# Designing a minibinder against NifQ

Target, NifQ: MNTTLNESSDSRYSKLEMLKLEREVMVFLQGYAKNRYSKYVIAPHIAAMSLQMNHLYEAMGFKNRVQMGKYMKCHFPKLAELKPVDKLWKKFLYDSINRVAPFCFTCKDNSNCFACQLAG

Starting binder: DLREEIKKLLKKAGFSEKKQEEIVNFAYENGLKFSLALILAEVPPEERKEVAREYLKFLKEEMNMDSEKAKKLEEKLEKILQ

Predicted starting complex, target first:
């Protein structure tokens, strides 16, 4: 099974840095998990999907950002209350840990993310 | 070395050196390199078997992992974690 991300992509992070990002996103989400399943299964899954090149909702298998938002409200309701309406979920997660997502240049749909697009 | 960094996380979580090696090898052989090790490093020891079971069930039901593969992996992983 091919489990390796496409390393010929324009990611600016080494594999060790990617591991660190995944852990940081996971731990951050775990602090807001509604229950044990959200904490130990869903949070790690979202953290892993947040490293992919595509939009987070696409990596999660959702059709649109509304479905992504409902999912996040279901598993992390207090975090969903904190997210600015005009910020996309992947951008919000990485801002919350003071990092830039590996393929952040796909965040152009969030008009408040000029710095993110320029970074990459 | 990525394998060594994963072993460091498992060591902090209280896994013996033998278990660190077993978990890392299991994860790499089955394409679960980062996520499995990160899950196990953050889960309290008494919950590890149940969480591992729930994670593999999630992979089977939500991520379309083959049912026979998931069952075999669950059995092997529970042996490692006993």

All structures and outcomes here are computed, not measured, with each effect judged by how a structure prediction model scores the interface.

## Round 1

Changing the binder's lysine 33 to glycine is predicted to improve binding, and the variant becomes the baseline. Neither residue makes a lasting contact with the target, so contacts do not explain the gain. Glycine allows unusual backbone angles, which may suit this loop.

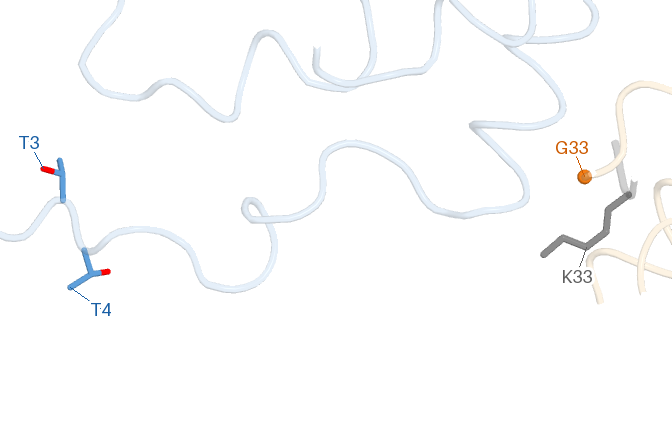
Lysine 33 (gray) to glycine (orange), with target Thr3 and Thr4 in blue. Throughout, dashed lines are the polar contacts of just the one model drawn; the text goes by what most predictions agree on, which may be fewer bonds.

## Round 2

Serine 35 to tyrosine, isoleucine 39 to methionine and glutamate 47 to tryptophan are together inferior by the score, so the baseline stays. In helix 3, Tyr35 reaches target Pro44, His45 and Ala48 but loses serine's hydrogen bond to Glu22, while Met39 still meets target Pro44. In helix 4, Trp47 trades a salt bridge with target Arg36 for packing against Arg36 and Tyr40. The lost polar pairings may outweigh the new contacts.

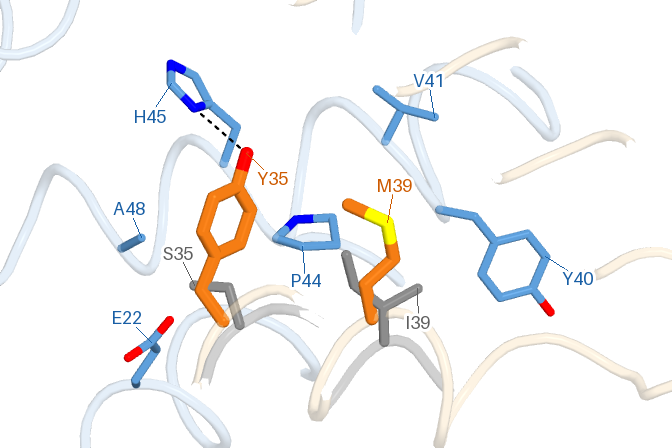
Serine 35 to tyrosine and isoleucine 39 to methionine, with target Glu22, Pro44, His45 and Ala48.

## Round 3

Leucine 38 to valine, glutamate 50 to aspartate and glutamate 54 to valine are predicted to impair binding severely and are discarded. In the baseline, Leu38 nestles among target Leu19, Glu22, Arg23 and Met26, and both glutamates pair with target Arg36. The variant cannot be placed reliably, perhaps because shorter side chains and a missing charge weaken both patches.

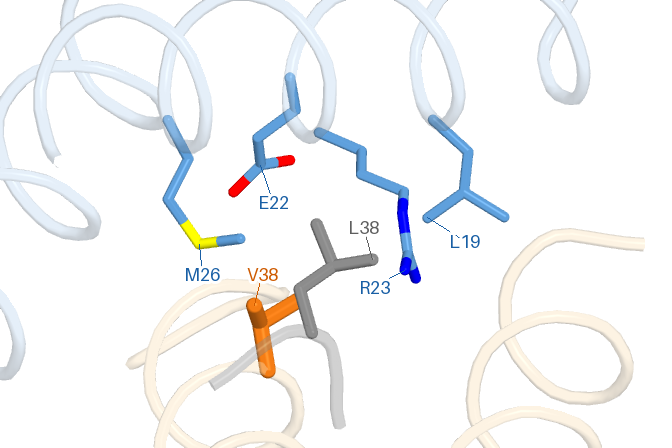
Leucine 38 to valine, with target Leu19, Glu22, Arg23 and Met26.

## Round 4

Valine 51 to alanine, in helix 4, is inferior by the score and is dropped. Alanine still touches target Tyr40, and binder Glu47 gains contact with that ring. However, binder Pro44 leaves it, and Glu54 loses its salt bridge to target Arg36. Valine's bulk may keep these neighbors in position.

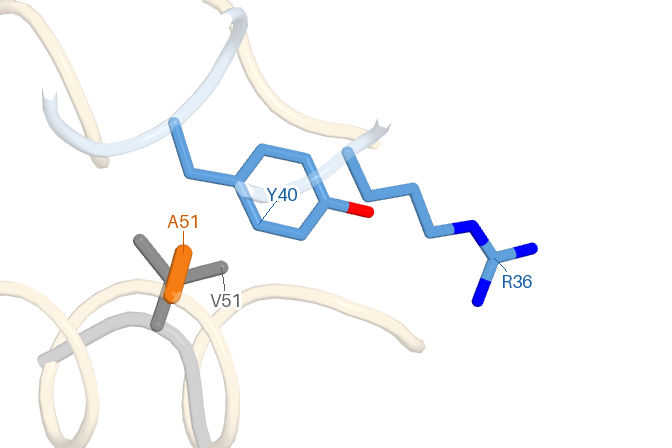
Valine 51 to alanine, with target Arg36 and Tyr40.

## Round 5

Tyrosine 55 to phenylalanine is predicted to impair binding, so tyrosine stays. Either ring only grazes target Val41 from helix 4, and binder Phe34 even gains packing against target Leu19. The hydroxyl seems to matter for a reason these contacts do not reveal.

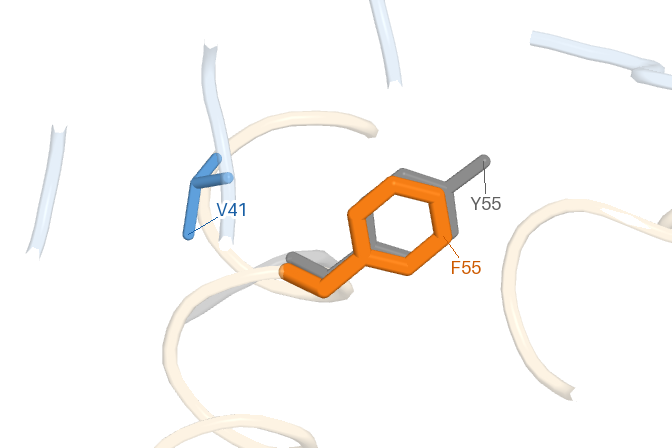
Tyrosine 55 to phenylalanine, with target Val41.

## Round 6

Leucine 38 to glutamate, glutamate 54 to isoleucine and phenylalanine 58 to histidine give a design far inferior by the score. No dependable complex emerges, and the baseline holds. Glu38 would put a negative charge beside target Leu19 and Glu22, Ile54 cannot form a salt bridge with target Arg36, and His58 brings a more polar ring to target Val41, Ile42 and His45. Any of these could contribute.

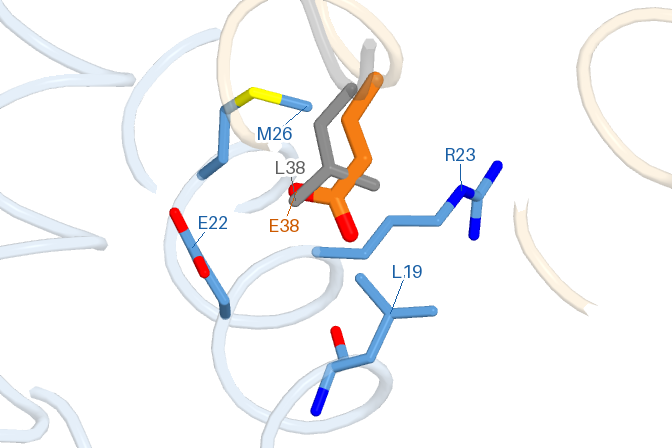
Leucine 38 to glutamate, overlaid on the baseline pose, with target Leu19, Glu22, Arg23 and Met26.

## Round 7

Glutamate 5 to glutamine, tyrosine 55 to glutamate and phenylalanine 58 to leucine are predicted to impair binding greatly, and none is kept. Binder Glu5, in helix 1, lies against target Leu16 and Leu19 in the baseline, but the variant's placement is uncertain. Removing both aromatic rings near target Val41 is a plausible cause.

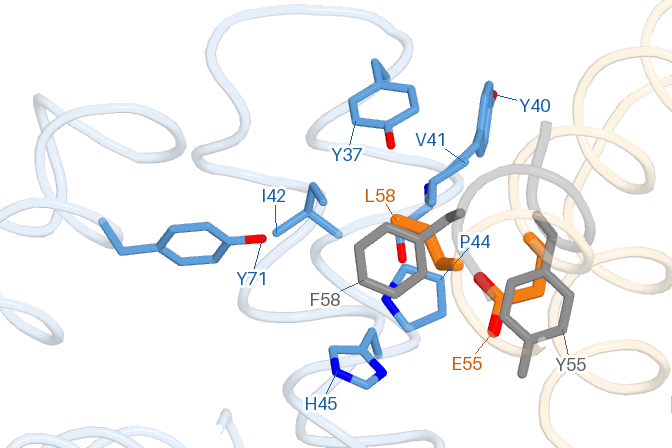
Phenylalanine 58 to leucine and tyrosine 55 to glutamate, overlaid on the baseline pose, with target Val41, Ile42 and His45.

## Round 8

With leucine 9 to tryptophan, phenylalanine 58 to serine and methionine 63 to leucine, the design is far inferior by the score and is set aside. Trp9 extends its predecessor's contact with target Arg23 to Leu19 and Lys20. Meanwhile, binder positions 58 and 63 lose their hold around target His45. Extra packing by helix 1 apparently cannot make up for this loss in helix 4.

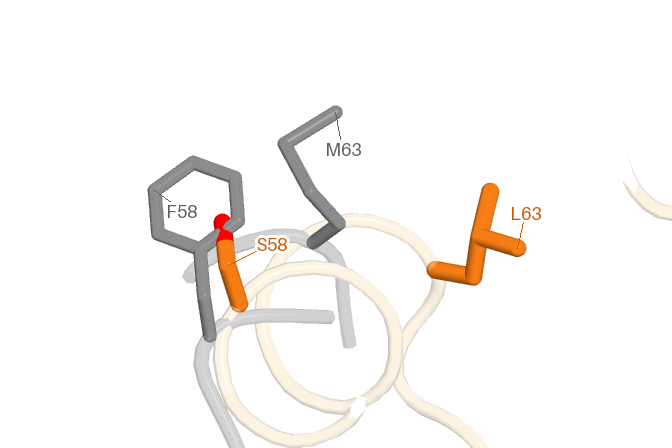
Phenylalanine 58 to serine and methionine 63 to leucine, with the old binder overlaid on the new pose and no target residue near enough to draw.

## Round 9

Leucine 9 to isoleucine, phenylalanine 34 to proline and methionine 63 to valine are superior by the score, and all enter the baseline. Ile9 keeps the contact with target Arg23. Pro34 rests against target Leu19, which phenylalanine only brushes, while Val63 largely gives up methionine's contact with target His45. Proline may fit well early in helix 3, but no single change can take the credit.

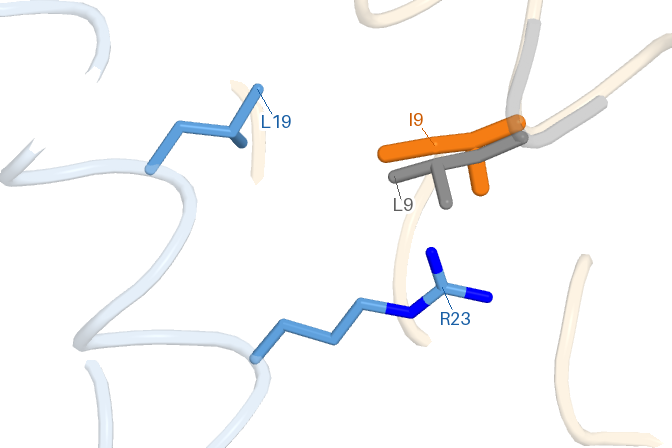
Leucine 9 to isoleucine, with target Leu19 and Arg23.

## Round 10

Lysine 12 to glutamate, serine 35 to threonine and valine 43 to alanine are predicted to improve binding and are carried forward. Thr35 preserves the hydrogen bond to target Glu22 and adds packing against target Pro44 and Ala48, plausibly through its extra methyl group. Glu12 just reaches target Arg23, and Ala43, in a loop, stays against target Tyr40. The gain comes although binder Glu42 loses contact with target Met26.

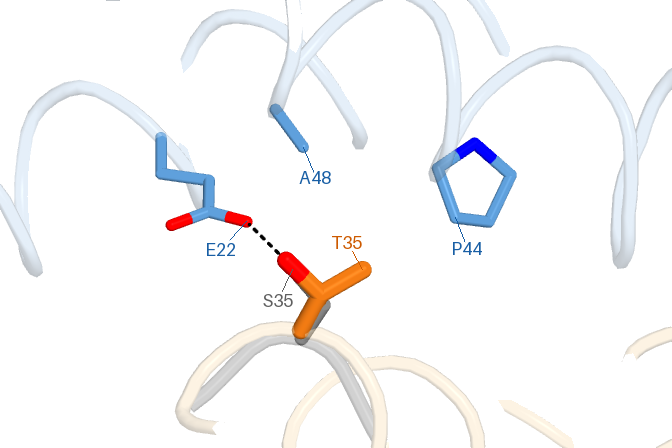
Serine 35 to threonine, with target Glu22, Pro44 and Ala48.

## Round 11

Leucine 2 to tyrosine, glutamate 42 to isoleucine and alanine 43 to leucine are inferior by the score, leaving the baseline unchanged. Leu2 spans target Lys15, Leu16 and Leu19, whereas tyrosine retains only Lys15. Ile42 gives up the salt bridge to target Arg23 and joins Leu43 against target Tyr40. Binder Pro44 loses that ring, possibly through crowding.

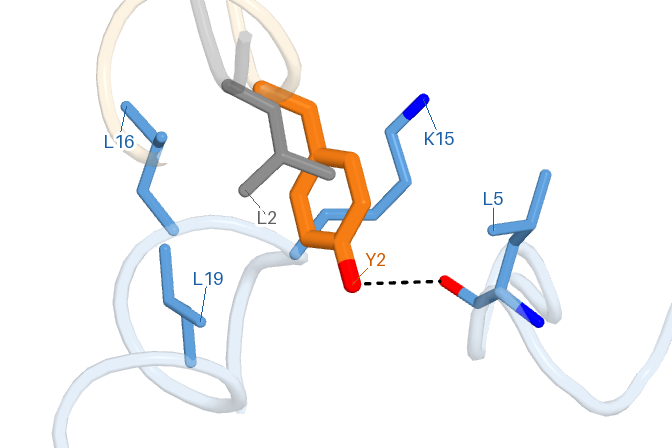
Leucine 2 to tyrosine, with target Leu5, Lys15, Leu16 and Leu19.

## Round 12

Isoleucine 9 to valine, tyrosine 55 to alanine and phenylalanine 58 to isoleucine are predicted to impair binding sharply and are rejected. The model finds no convincing arrangement. All three side chains shrink, which may thin the packing both at target Leu19 and Arg23 and around target Val41.

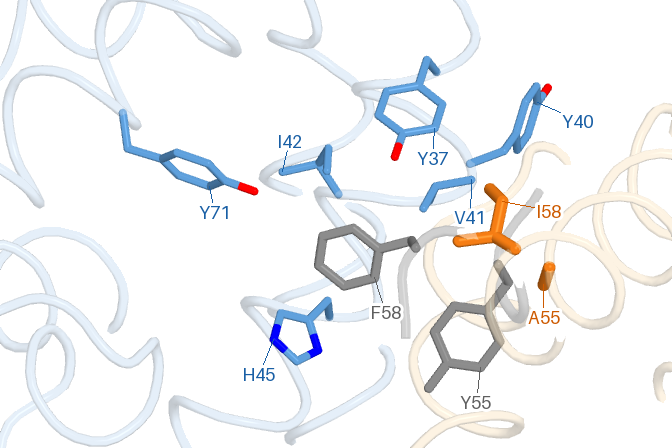
Phenylalanine 58 to isoleucine and tyrosine 55 to alanine, overlaid on the baseline pose, with target Val41, Ile42 and His45.

## Round 13

Combining glutamate 47 to lysine, tyrosine 55 to glutamine and phenylalanine 58 to methionine is far inferior by the score, so the baseline stands. The new contacts cannot be read with confidence. Lys47 would face target Arg36 with a like charge in place of a salt bridge, and both rings near target Val41 are again missing.

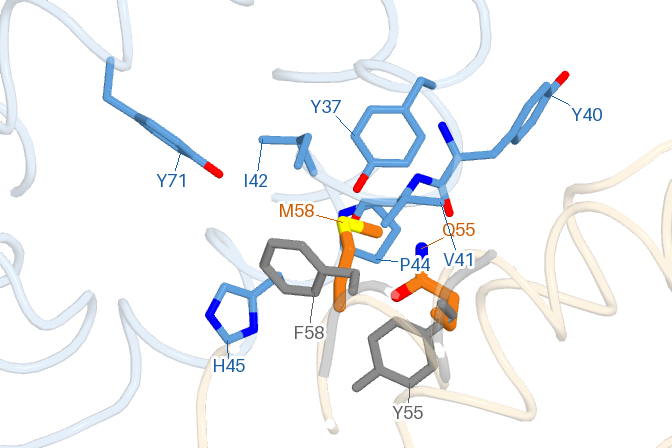
Phenylalanine 58 to methionine and tyrosine 55 to glutamine, overlaid on the baseline pose, with target Val41, Ile42 and His45.

## Round 14

Threonine 35 to lysine, alanine 43 to leucine and phenylalanine 58 to threonine are predicted to impair binding heavily and are not retained. The binder has no well-defined placement. Lysine might pair with target Glu22 but may be too long for threonine's niche, Leu43 adds bulk by target Tyr40, and Thr58 offers much less nonpolar surface than phenylalanine.

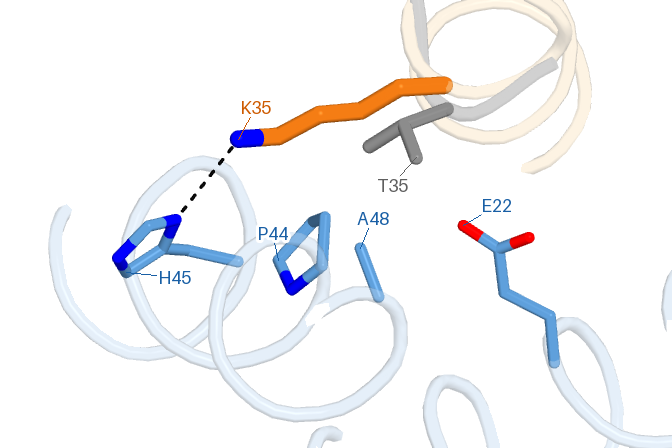
Threonine 35 to lysine, with target Glu22, Pro44, His45 and Ala48.

## Round 15

Threonine 35 to phenylalanine, glutamate 47 to glutamine and phenylalanine 58 to tyrosine are far inferior by the score and are dropped. Tyr58 keeps the ring's packing and adds a hydrogen bond to target Tyr71. Yet Phe35 cannot hydrogen-bond to target Glu22, and Gln47 reduces the salt bridge with target Arg36 to a hydrogen bond. Binder Leu2 and Ile6 also lose target Lys15 and Leu19, respectively, suggesting that helix 1 shifts.

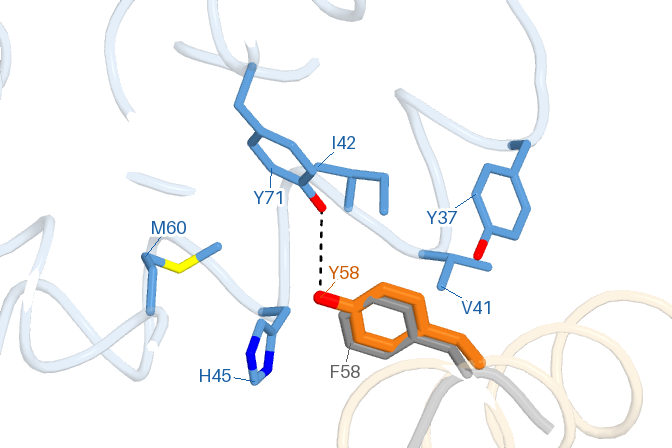
Phenylalanine 58 to tyrosine, with target Val41, Ile42, His45 and Tyr71.

## Round 16

Changing the binder's leucine 40 to tyrosine is predicted to impair binding drastically, so leucine remains. This helix 3 residue has no persistent target contact, yet replacing it leaves the complex uncertain. The larger ring may disturb the binder's own fold.

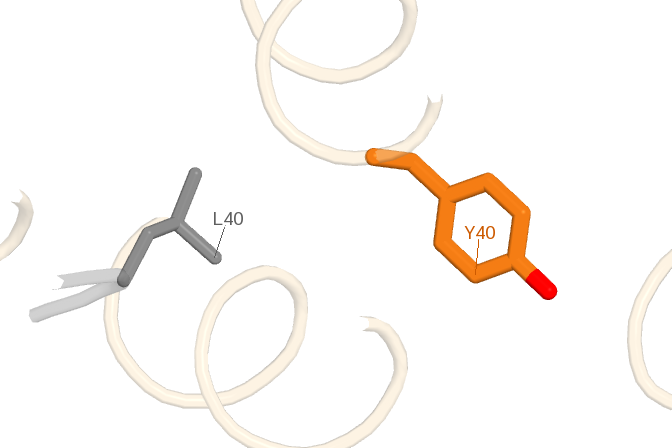
Leucine 40 to tyrosine, overlaid on the baseline pose, with no target residue near enough to draw.

## Round 17

Glutamate 12 to lysine leaves predicted binding about the same, and the baseline keeps glutamate. The faint contact with target Arg23 disappears, while binder Glu42 regains target Met26. Because this reverses one change from round 10, that gain probably comes from Thr35, Ala43 or both.

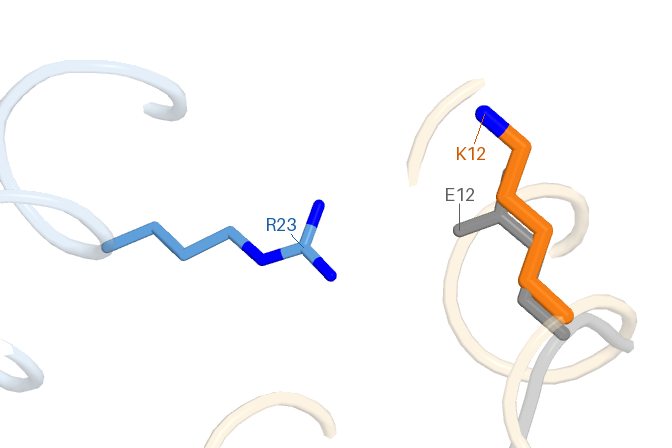
Glutamate 12 to lysine, with target Arg23.

## Round 18

Glutamate 42 to arginine, proline 44 to alanine and glutamate 54 to valine make the binder far inferior by the score and are discarded. No trustworthy pose results. The changes remove salt-bridge partners of target Arg23 and Arg36, along with a rigid loop residue against target Tyr40. Binder Arg42 may also repel target Arg23.

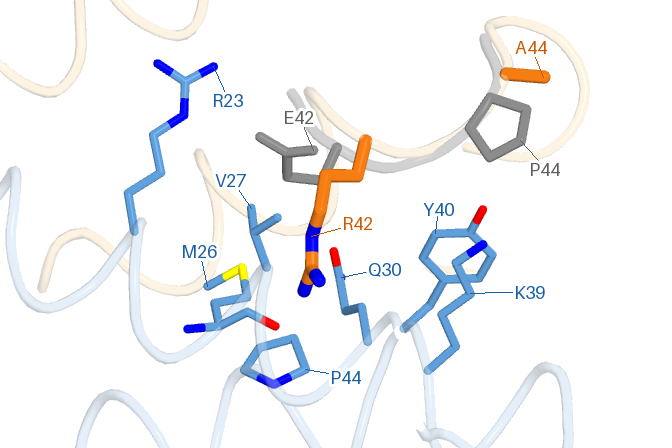
Glutamate 42 to arginine and proline 44 to alanine, overlaid on the baseline pose, with target Arg23, Met26 and Tyr40.

## What NifQ wants from a binder

The best design carries the changes from rounds 1, 9 and 10. It is far superior to the start by the score, and its interface is predicted with confidence.

Final binder: DLREEIKKILKEAGFSEKKQEEIVNFAYENGLGPTLALILAEAPPEERKEVAREYLKFLKEEVNMDSEKAKKLEEKLEKILQ

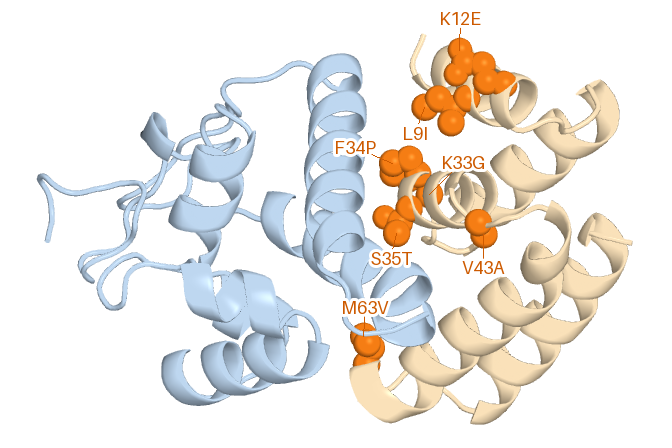
The final complex, with the target pale blue, the binder pale orange and side chains that differ from the start as orange spheres.

The predictions favor aliphatic side chains around target Leu19, supplied by binder Leu2, Ile6, Ile9, Pro34 and Leu38. A second nonpolar patch places binder Ala43, Pro44 and Val51 against target Tyr40, binder Ile39 against target Pro44, and binder Phe58 against target Val41, Ile42 and His45. Every variant replacing Phe58 is far inferior, although each also carries other changes.

Around this packing, the predictions favor glutamate at binder position 42 for target Arg23, and at positions 47 and 54 for target Arg36. Binder position 35 suits a small hydroxyl-bearing residue that can hydrogen-bond to target Glu22. Away from the main contacts, glycine is preferred to lysine at position 33, while position 12 accepts either glutamate or lysine.

The predictions disfavor combinations that remove the salt-bridging glutamates, enlarge position 35, or shrink or charge Leu38. Single changes also argue for keeping binder Val51, Tyr55 and Leu40, even though the last two have little or no contact with the target.